Side-chain swaps in a minibinder against a Clostridium putative restriction endonuclease

The target is a putative restriction endonuclease domain-containing protein from Clostridium, and the sequence here may be just one domain of it. The site is a β-strand available for backbone pairing, flanked by helical tyrosines on one side and a hydrophobic patch on the other.

Target sequence: MTAPKIIFEILSKSTSKIDRGAKYYTYEKYGVLEYNIVDQNGFIVQHTLIDGAYEITNTFKKGDKYISSIFTDLIIDVGFIFSE

Starting 76-residue binder: MKEEIAIEEFGKDGEIVISSGKNFIFLNLEKQTLSVVDEKNRFTYKNKKPLSRKELLKEAEKPIKKYFKLLKSLNQ

In the starting model, binder strand 1 pairs with the target backbone from Lys5 to Ile10. Binder helix 1 lies against target Pro4, Tyr27 and Tyr30, while helix 2 covers target Phe71, Phe80, Ile81 and Phe82. All the structures and binding changes below are computed predictions rather than measurements. Each variant is built on and compared with the template, meaning the best design so far.

1. I16V and K65R alter binder Ile16, which rests on target Ile6 and Phe8, and binder Lys65, which touches target Phe80 and Ile81 and hydrogen-bonds to the Phe80 backbone. The pair appears detrimental to predicted binding. Val16 keeps the same partners, while Arg65 adds backbone hydrogen bonds to target Ser83 and Glu84 but leaves Ile81. Reduced hydrophobic burial may outweigh the new polar contacts, though either swap could be responsible.

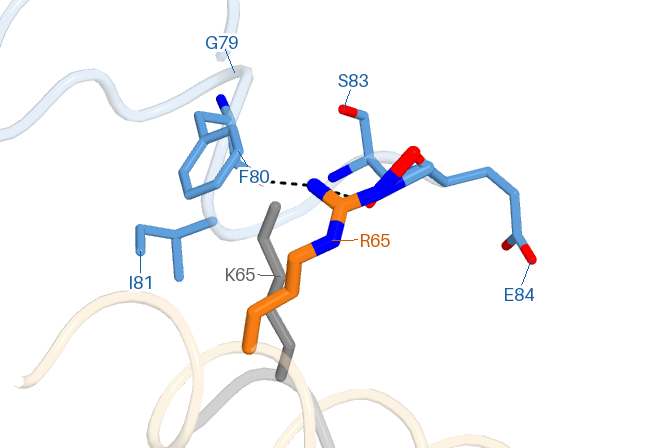
K65R beside target Phe80, Ile81, Ser83 and Glu84, with the old side chain gray, the new one orange and target residues blue. Throughout, dashed lines are the polar contacts of just the one model drawn; a bond that most other predictions lack is treated as absent in the text.

2. F68K replaces a ring on binder helix 2 that sits against target Ile10, Gln40 and Phe82. Engineered into the template, it is predicted to loosen binding sharply. No reliable bound arrangement emerges, probably because burying a charge in this largely nonpolar patch is costly.

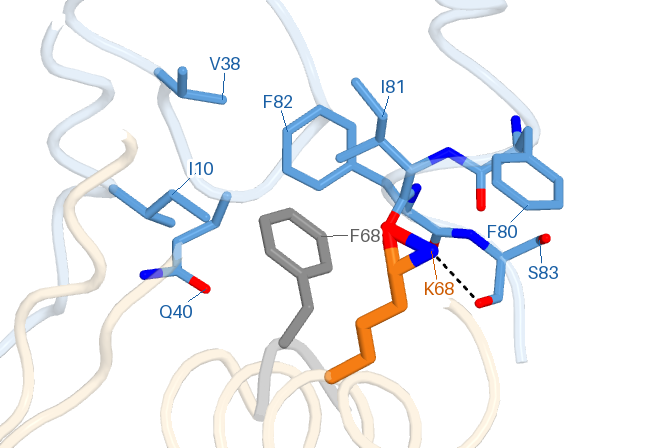
F68K among target Ile10, Val38, Gln40 and Phe82.

3. R53W and F68L change binder Arg53, which touches target Phe71 near the like-charged Lys5, and binder Phe68 in its patch by target Ile10 and Phe82. The predicted call: worse. Trp53 still meets Phe71, but Leu68 trades the ring's partners for target Ile81, which binder Ile64 loses. Leucine may be the wrong shape here, although the tryptophan's effect is not separated out.

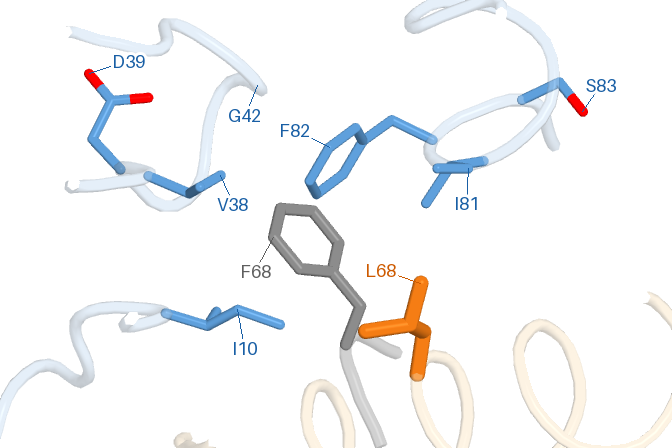
F68L with target Ile10, Val38, Ile81 and Phe82.

4. E61F replaces binder Glu61, which leans on target Phe80 from helix 2. It appears inconsequential for predicted binding and is not kept. Phe61 reaches target Phe8 and Ile81 instead, while binder Ile64 loses Ile81, so the ring may mostly redistribute packing.

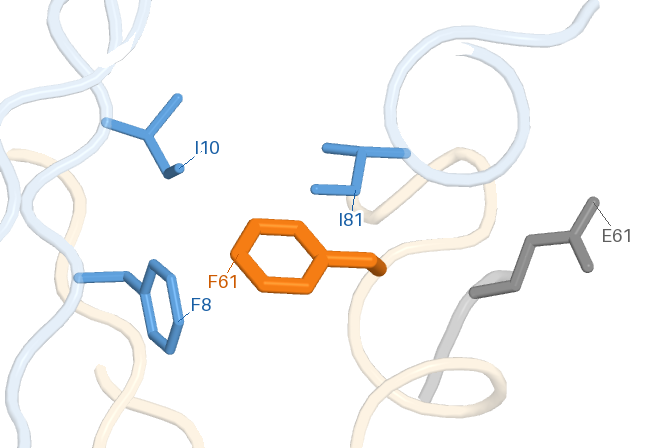
E61F near target Phe8, Ile10 and Ile81, with the old binder laid onto the new pose.

5. E8T, K54W and K65L come together. Binder Glu8 rests on target Tyr30, binder Lys54 grazes target Asp73 to Ile75, and binder Lys65 holds target Phe80 and Ile81. In the template, the swaps are expected to loosen binding. Trp54 settles against Asp73, but Thr8 leaves Tyr30 and Leu65 retains only the Phe80 packing. The backbone bond from binder Gly11 to target Thr2 also goes, suggesting losses around both binder helices.

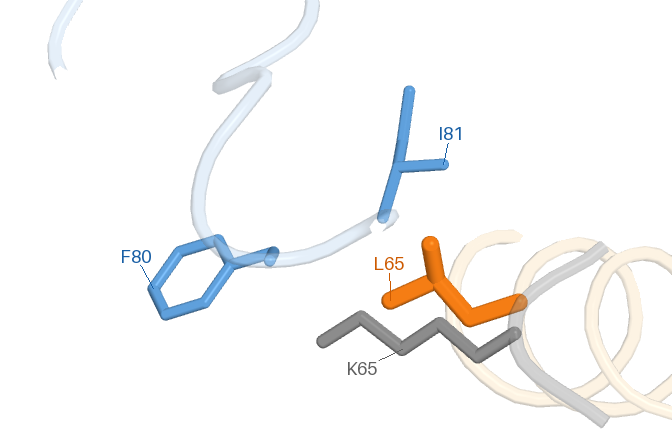
K65L beside target Phe80 and Ile81, with the old binder superimposed on the new pose.

6. E61Q and F68K alter the binder's Glu61, on target Phe80, and its Phe68, on target Ile10, Gln40 and Phe82. The computed call: far worse. The complex cannot be placed with confidence. Since F68K did the same alone, the lysine is a sufficient explanation, and little can be learned about Gln61.

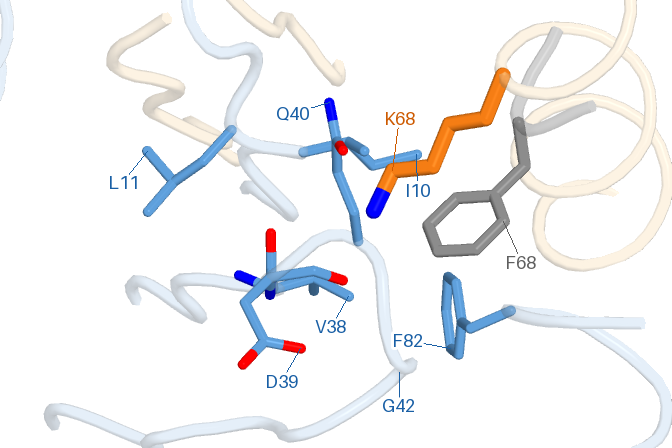
F68K laid onto the earlier pose, near target Ile10, Val38, Gln40 and Phe82.

7. E8R, V17S and F68S involve binder Glu8 on target Tyr30, binder Phe68 in the hydrophobic patch, and binder Val17, which touches target Pro4 and pairs with Ile6 and Phe8. The set appears severely detrimental to predicted binding. There is no trustworthy pose to inspect. Replacing two hydrophobic side chains with serine plausibly removes too much buried surface, but no single swap can be blamed.

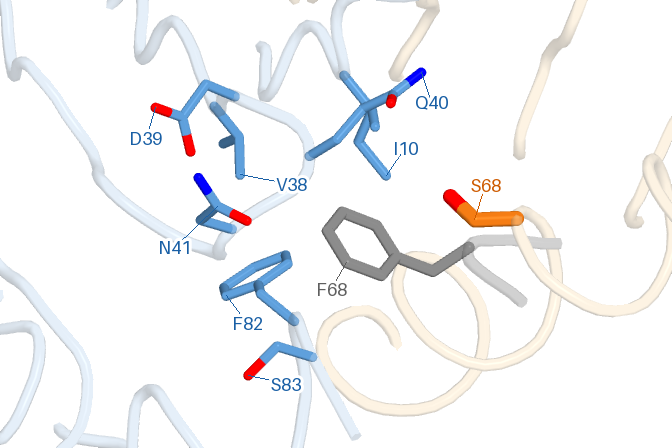
F68S laid onto the earlier pose, near target Ile10, Val38, Gln40 and Phe82.

8. V17Y, S20K and F68V change binder Val17 by target Pro4, binder Phe68 by target Phe82, and binder Ser20, which touches target Ile10 and hydrogen-bonds to its backbone. Together they roughly preserve modelled binding, and the template stays. Tyr17 keeps the strand pairing and adds target Ile7, Lys20 loses the hydrogen bond, and Val68 retains Phe82. Gains and losses may cancel.

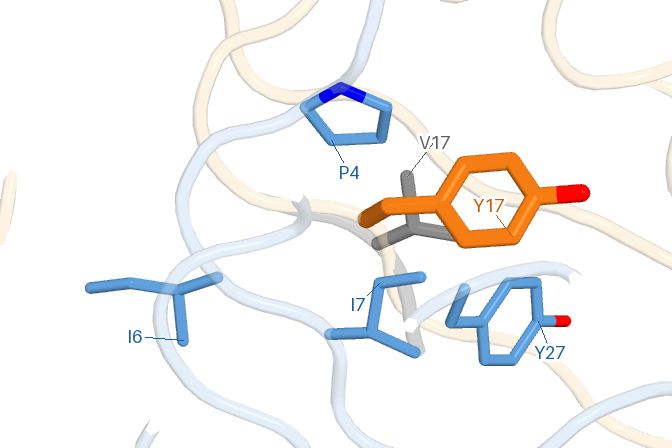
V17Y with target Pro4, Ile6, Ile7 and Tyr27.

9. E9F and Q76M replace binder Glu9, which has no steady partner, and the binder's terminal Gln76, whose backbone hydrogen-bonds to target Lys13 and Gln40. The predicted call: far worse. Phe9 reaches target Pro4 and Tyr27, but the pose shifts, binder Ile7 loses target Tyr27 and Tyr30, and Met76 only brushes Gln40. The new ring may displace helix 1, the terminus may lose its anchor, or both.

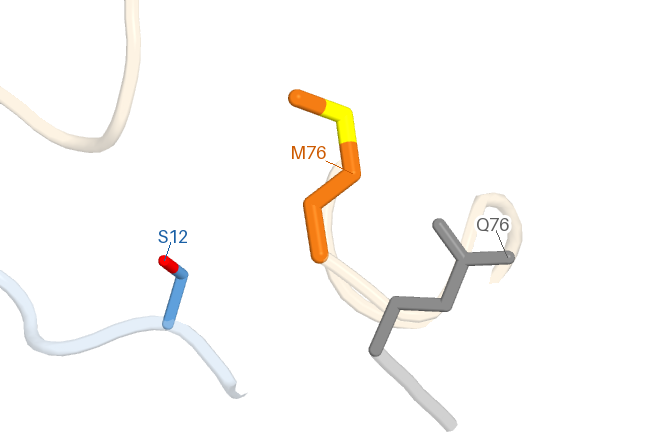
Q76M near target Ser12, with the old binder laid onto the new pose.

10. E8A and K65L revisit binder Glu8, on target Tyr30, and binder Lys65, on target Phe80 and Ile81. The pair appears detrimental to computed binding. Ala8 touches target Met1 instead, and Leu65 loses Ile81 and the bond to the Phe80 backbone. As in variant 5, binder Gly11 and Ile64 lose contacts too, suggesting that at least one of the replaced residues helps seat the binder.

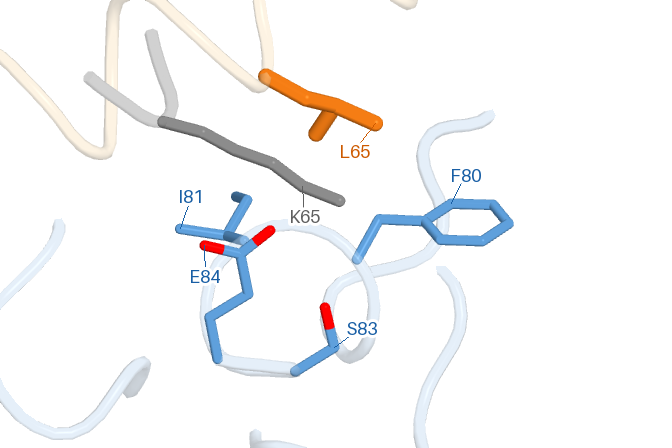
K65L beside target Phe80, Ile81, Ser83 and Glu84.

11. S19A and K66E change binder Ser19, which pairs with target Phe8 and Ile10 and hydrogen-bonds to target Glu9, and binder Lys66, which makes no lasting target contact. Engineered into the template, they tighten predicted binding, and both are carried forward. Ala19 keeps the backbone pairing without the Glu9 bond, and binder Leu71 gains target Gln40. The hydroxyl seems dispensable, but the contacts do not clearly explain the gain or show which swap supplies it.

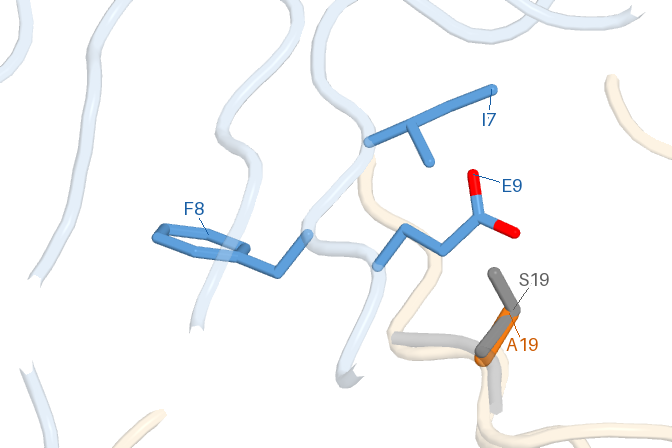
S19A opposite target Ile7, Phe8 and Glu9.

12. F68V now comes alone, in a template where binder Phe68 touches target Ile10, Gln40, Phe82, Ser83 and Glu84. The predicted call: better, making this the new template. Val68 keeps just the hydrophobic partners, Ile10 and Phe82, while binder Ile16 and Leu29 gain target Phe71. A compact nonpolar side chain may let the whole binder settle more favorably, despite some lost packing at binder Ile7 and Ile18.

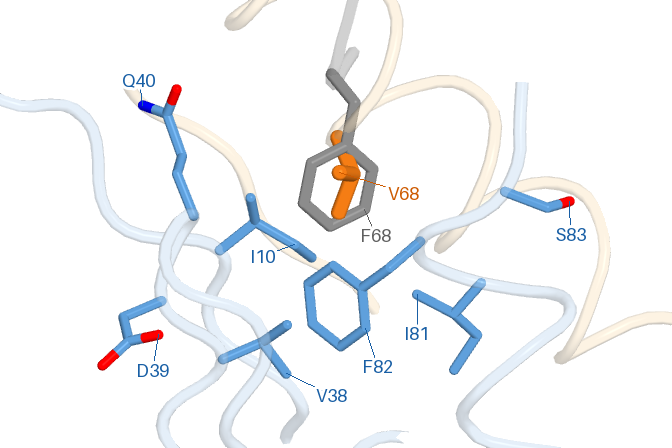
F68V among target Ile10, Val38, Gln40 and Phe82.

13. A19P and V68K replace binder Ala19, paired with target Phe8 and Ile10, and binder Val68, nestled against target Ile10 and Phe82. They appear strongly detrimental to predicted binding. No dependable pose is found, as with the earlier Lys68 variants. Proline could add to the damage because it lacks the backbone NH used in strand pairing.

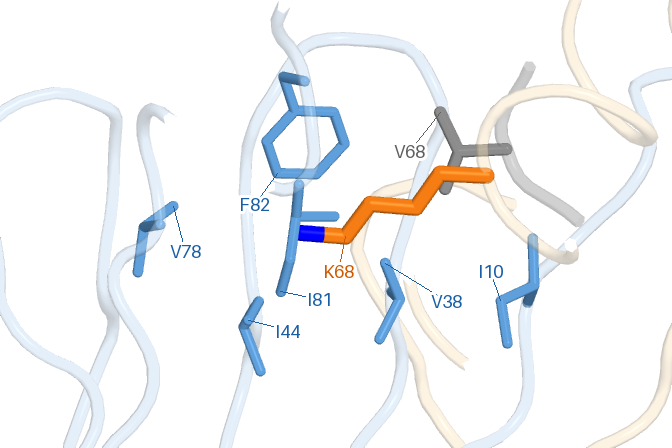
V68K laid onto the earlier pose, near target Ile10, Val38, Ile81 and Phe82.

14. I16F, I18V and Q76R alter binder Ile16 on target Ile6, Phe8 and Phe71, binder Ile18 on target Phe8, and binder Gln76 at target Lys13 and Gln40. In the template, they are expected to loosen binding greatly. Phe16 keeps Phe8 but exchanges its other partners for target Leu74, and Val18 scarcely reaches the target. Arg76 retains its backbone bonds, so disturbed strand packing is the likelier cause.

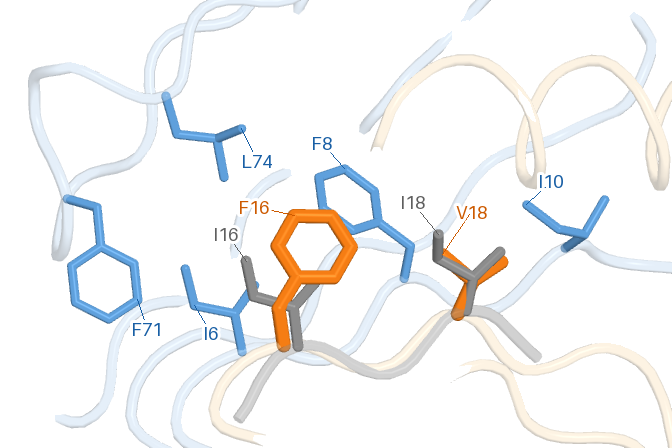
I16F and I18V against target Ile6, Phe8, Ile10, Phe71 and Leu74.

15. A19K puts a long, charged side chain on binder Ala19, whose backbone pairs with target Phe8 and Ile10. The computed call: worse. Lys19 makes no steady target contact, even with target Glu9 nearby, and the pairing at this position is lost. Since serine and alanine both support that pairing, lysine is probably too large.

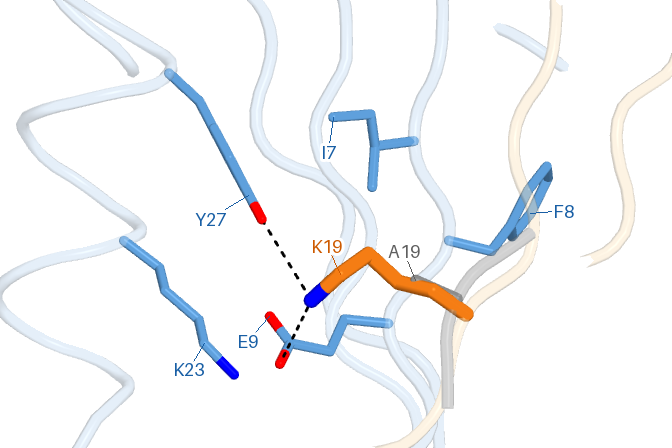
A19K near target Ile7, Phe8, Glu9, Lys23 and Tyr27.

16. E4S, R53E and V68I span both binder helices. Binder Glu4 touches target Tyr30 and forms a salt bridge with Lys29, binder Arg53 forms one with target Asp73, and binder Val68 meets target Ile10 and Phe82. The trio appears beneficial to predicted binding and is kept. Ser4 hydrogen-bonds to Tyr30, Glu53 lies against target Phe71, and Ile68 contacts target Ile81 and Phe82. Isoleucine may fill the patch better, and glutamate may suit nearby target Lys5, but the credit cannot be divided.

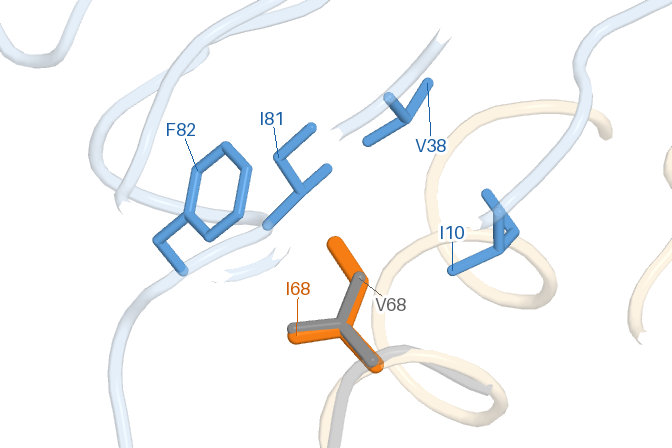
V68I among target Ile10, Val38, Ile81 and Phe82.

Variant 16 is the best design overall. It carries E4S, S19A, R53E, K66E and F68I relative to the start, and is predicted to bind far better, with a confidently modelled interface.

Final sequence: MKESIAIEEFGKDGEIVIASGKNFIFLNLEKQTLSVVDEKNRFTYKNKKPLSEKELLKEAEKPIKEYIKLLKSLNQ

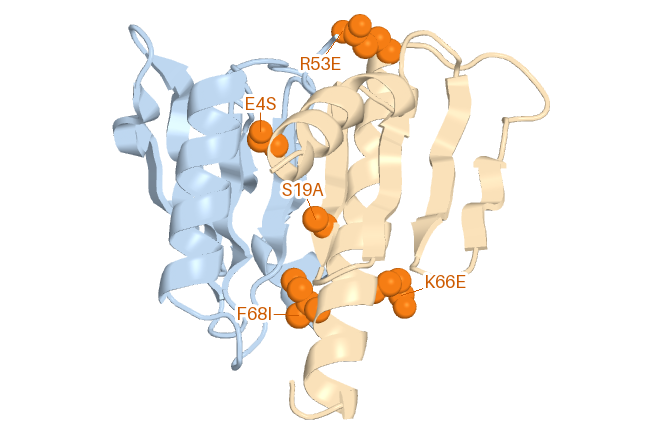
The final complex, with the target pale blue, the binder pale orange and side chains that differ from the start as orange spheres.

The predictions favor a binder that pairs its residues 15 to 19 with the target strand and surrounds that pairing with well-fitted hydrophobic side chains. On the binder strand, that means isoleucines at 16 and 18 over target Phe8 and a small residue at 19. On helix 2, position 68 does best with a β-branched valine or isoleucine against target Phe82, while binder Leu57, Ile64 and Leu71 extend the packing. The best design also keeps Glu8 on target Tyr30, Lys65 on target Phe80 and Ile81, and its terminal backbone bonds to target Lys13 and Gln40.

The clearest thing to avoid is lysine at binder position 68 or 19. Combined swaps also argue against serines at 17 and 68, proline at 19, resizing 16 and 18, replacing Lys65, and pairing a ring at 9 with methionine at 76. Extra contacts alone are a poor guide: the final step gives up the binder's salt bridges at 4 and 53 and still improves predicted binding.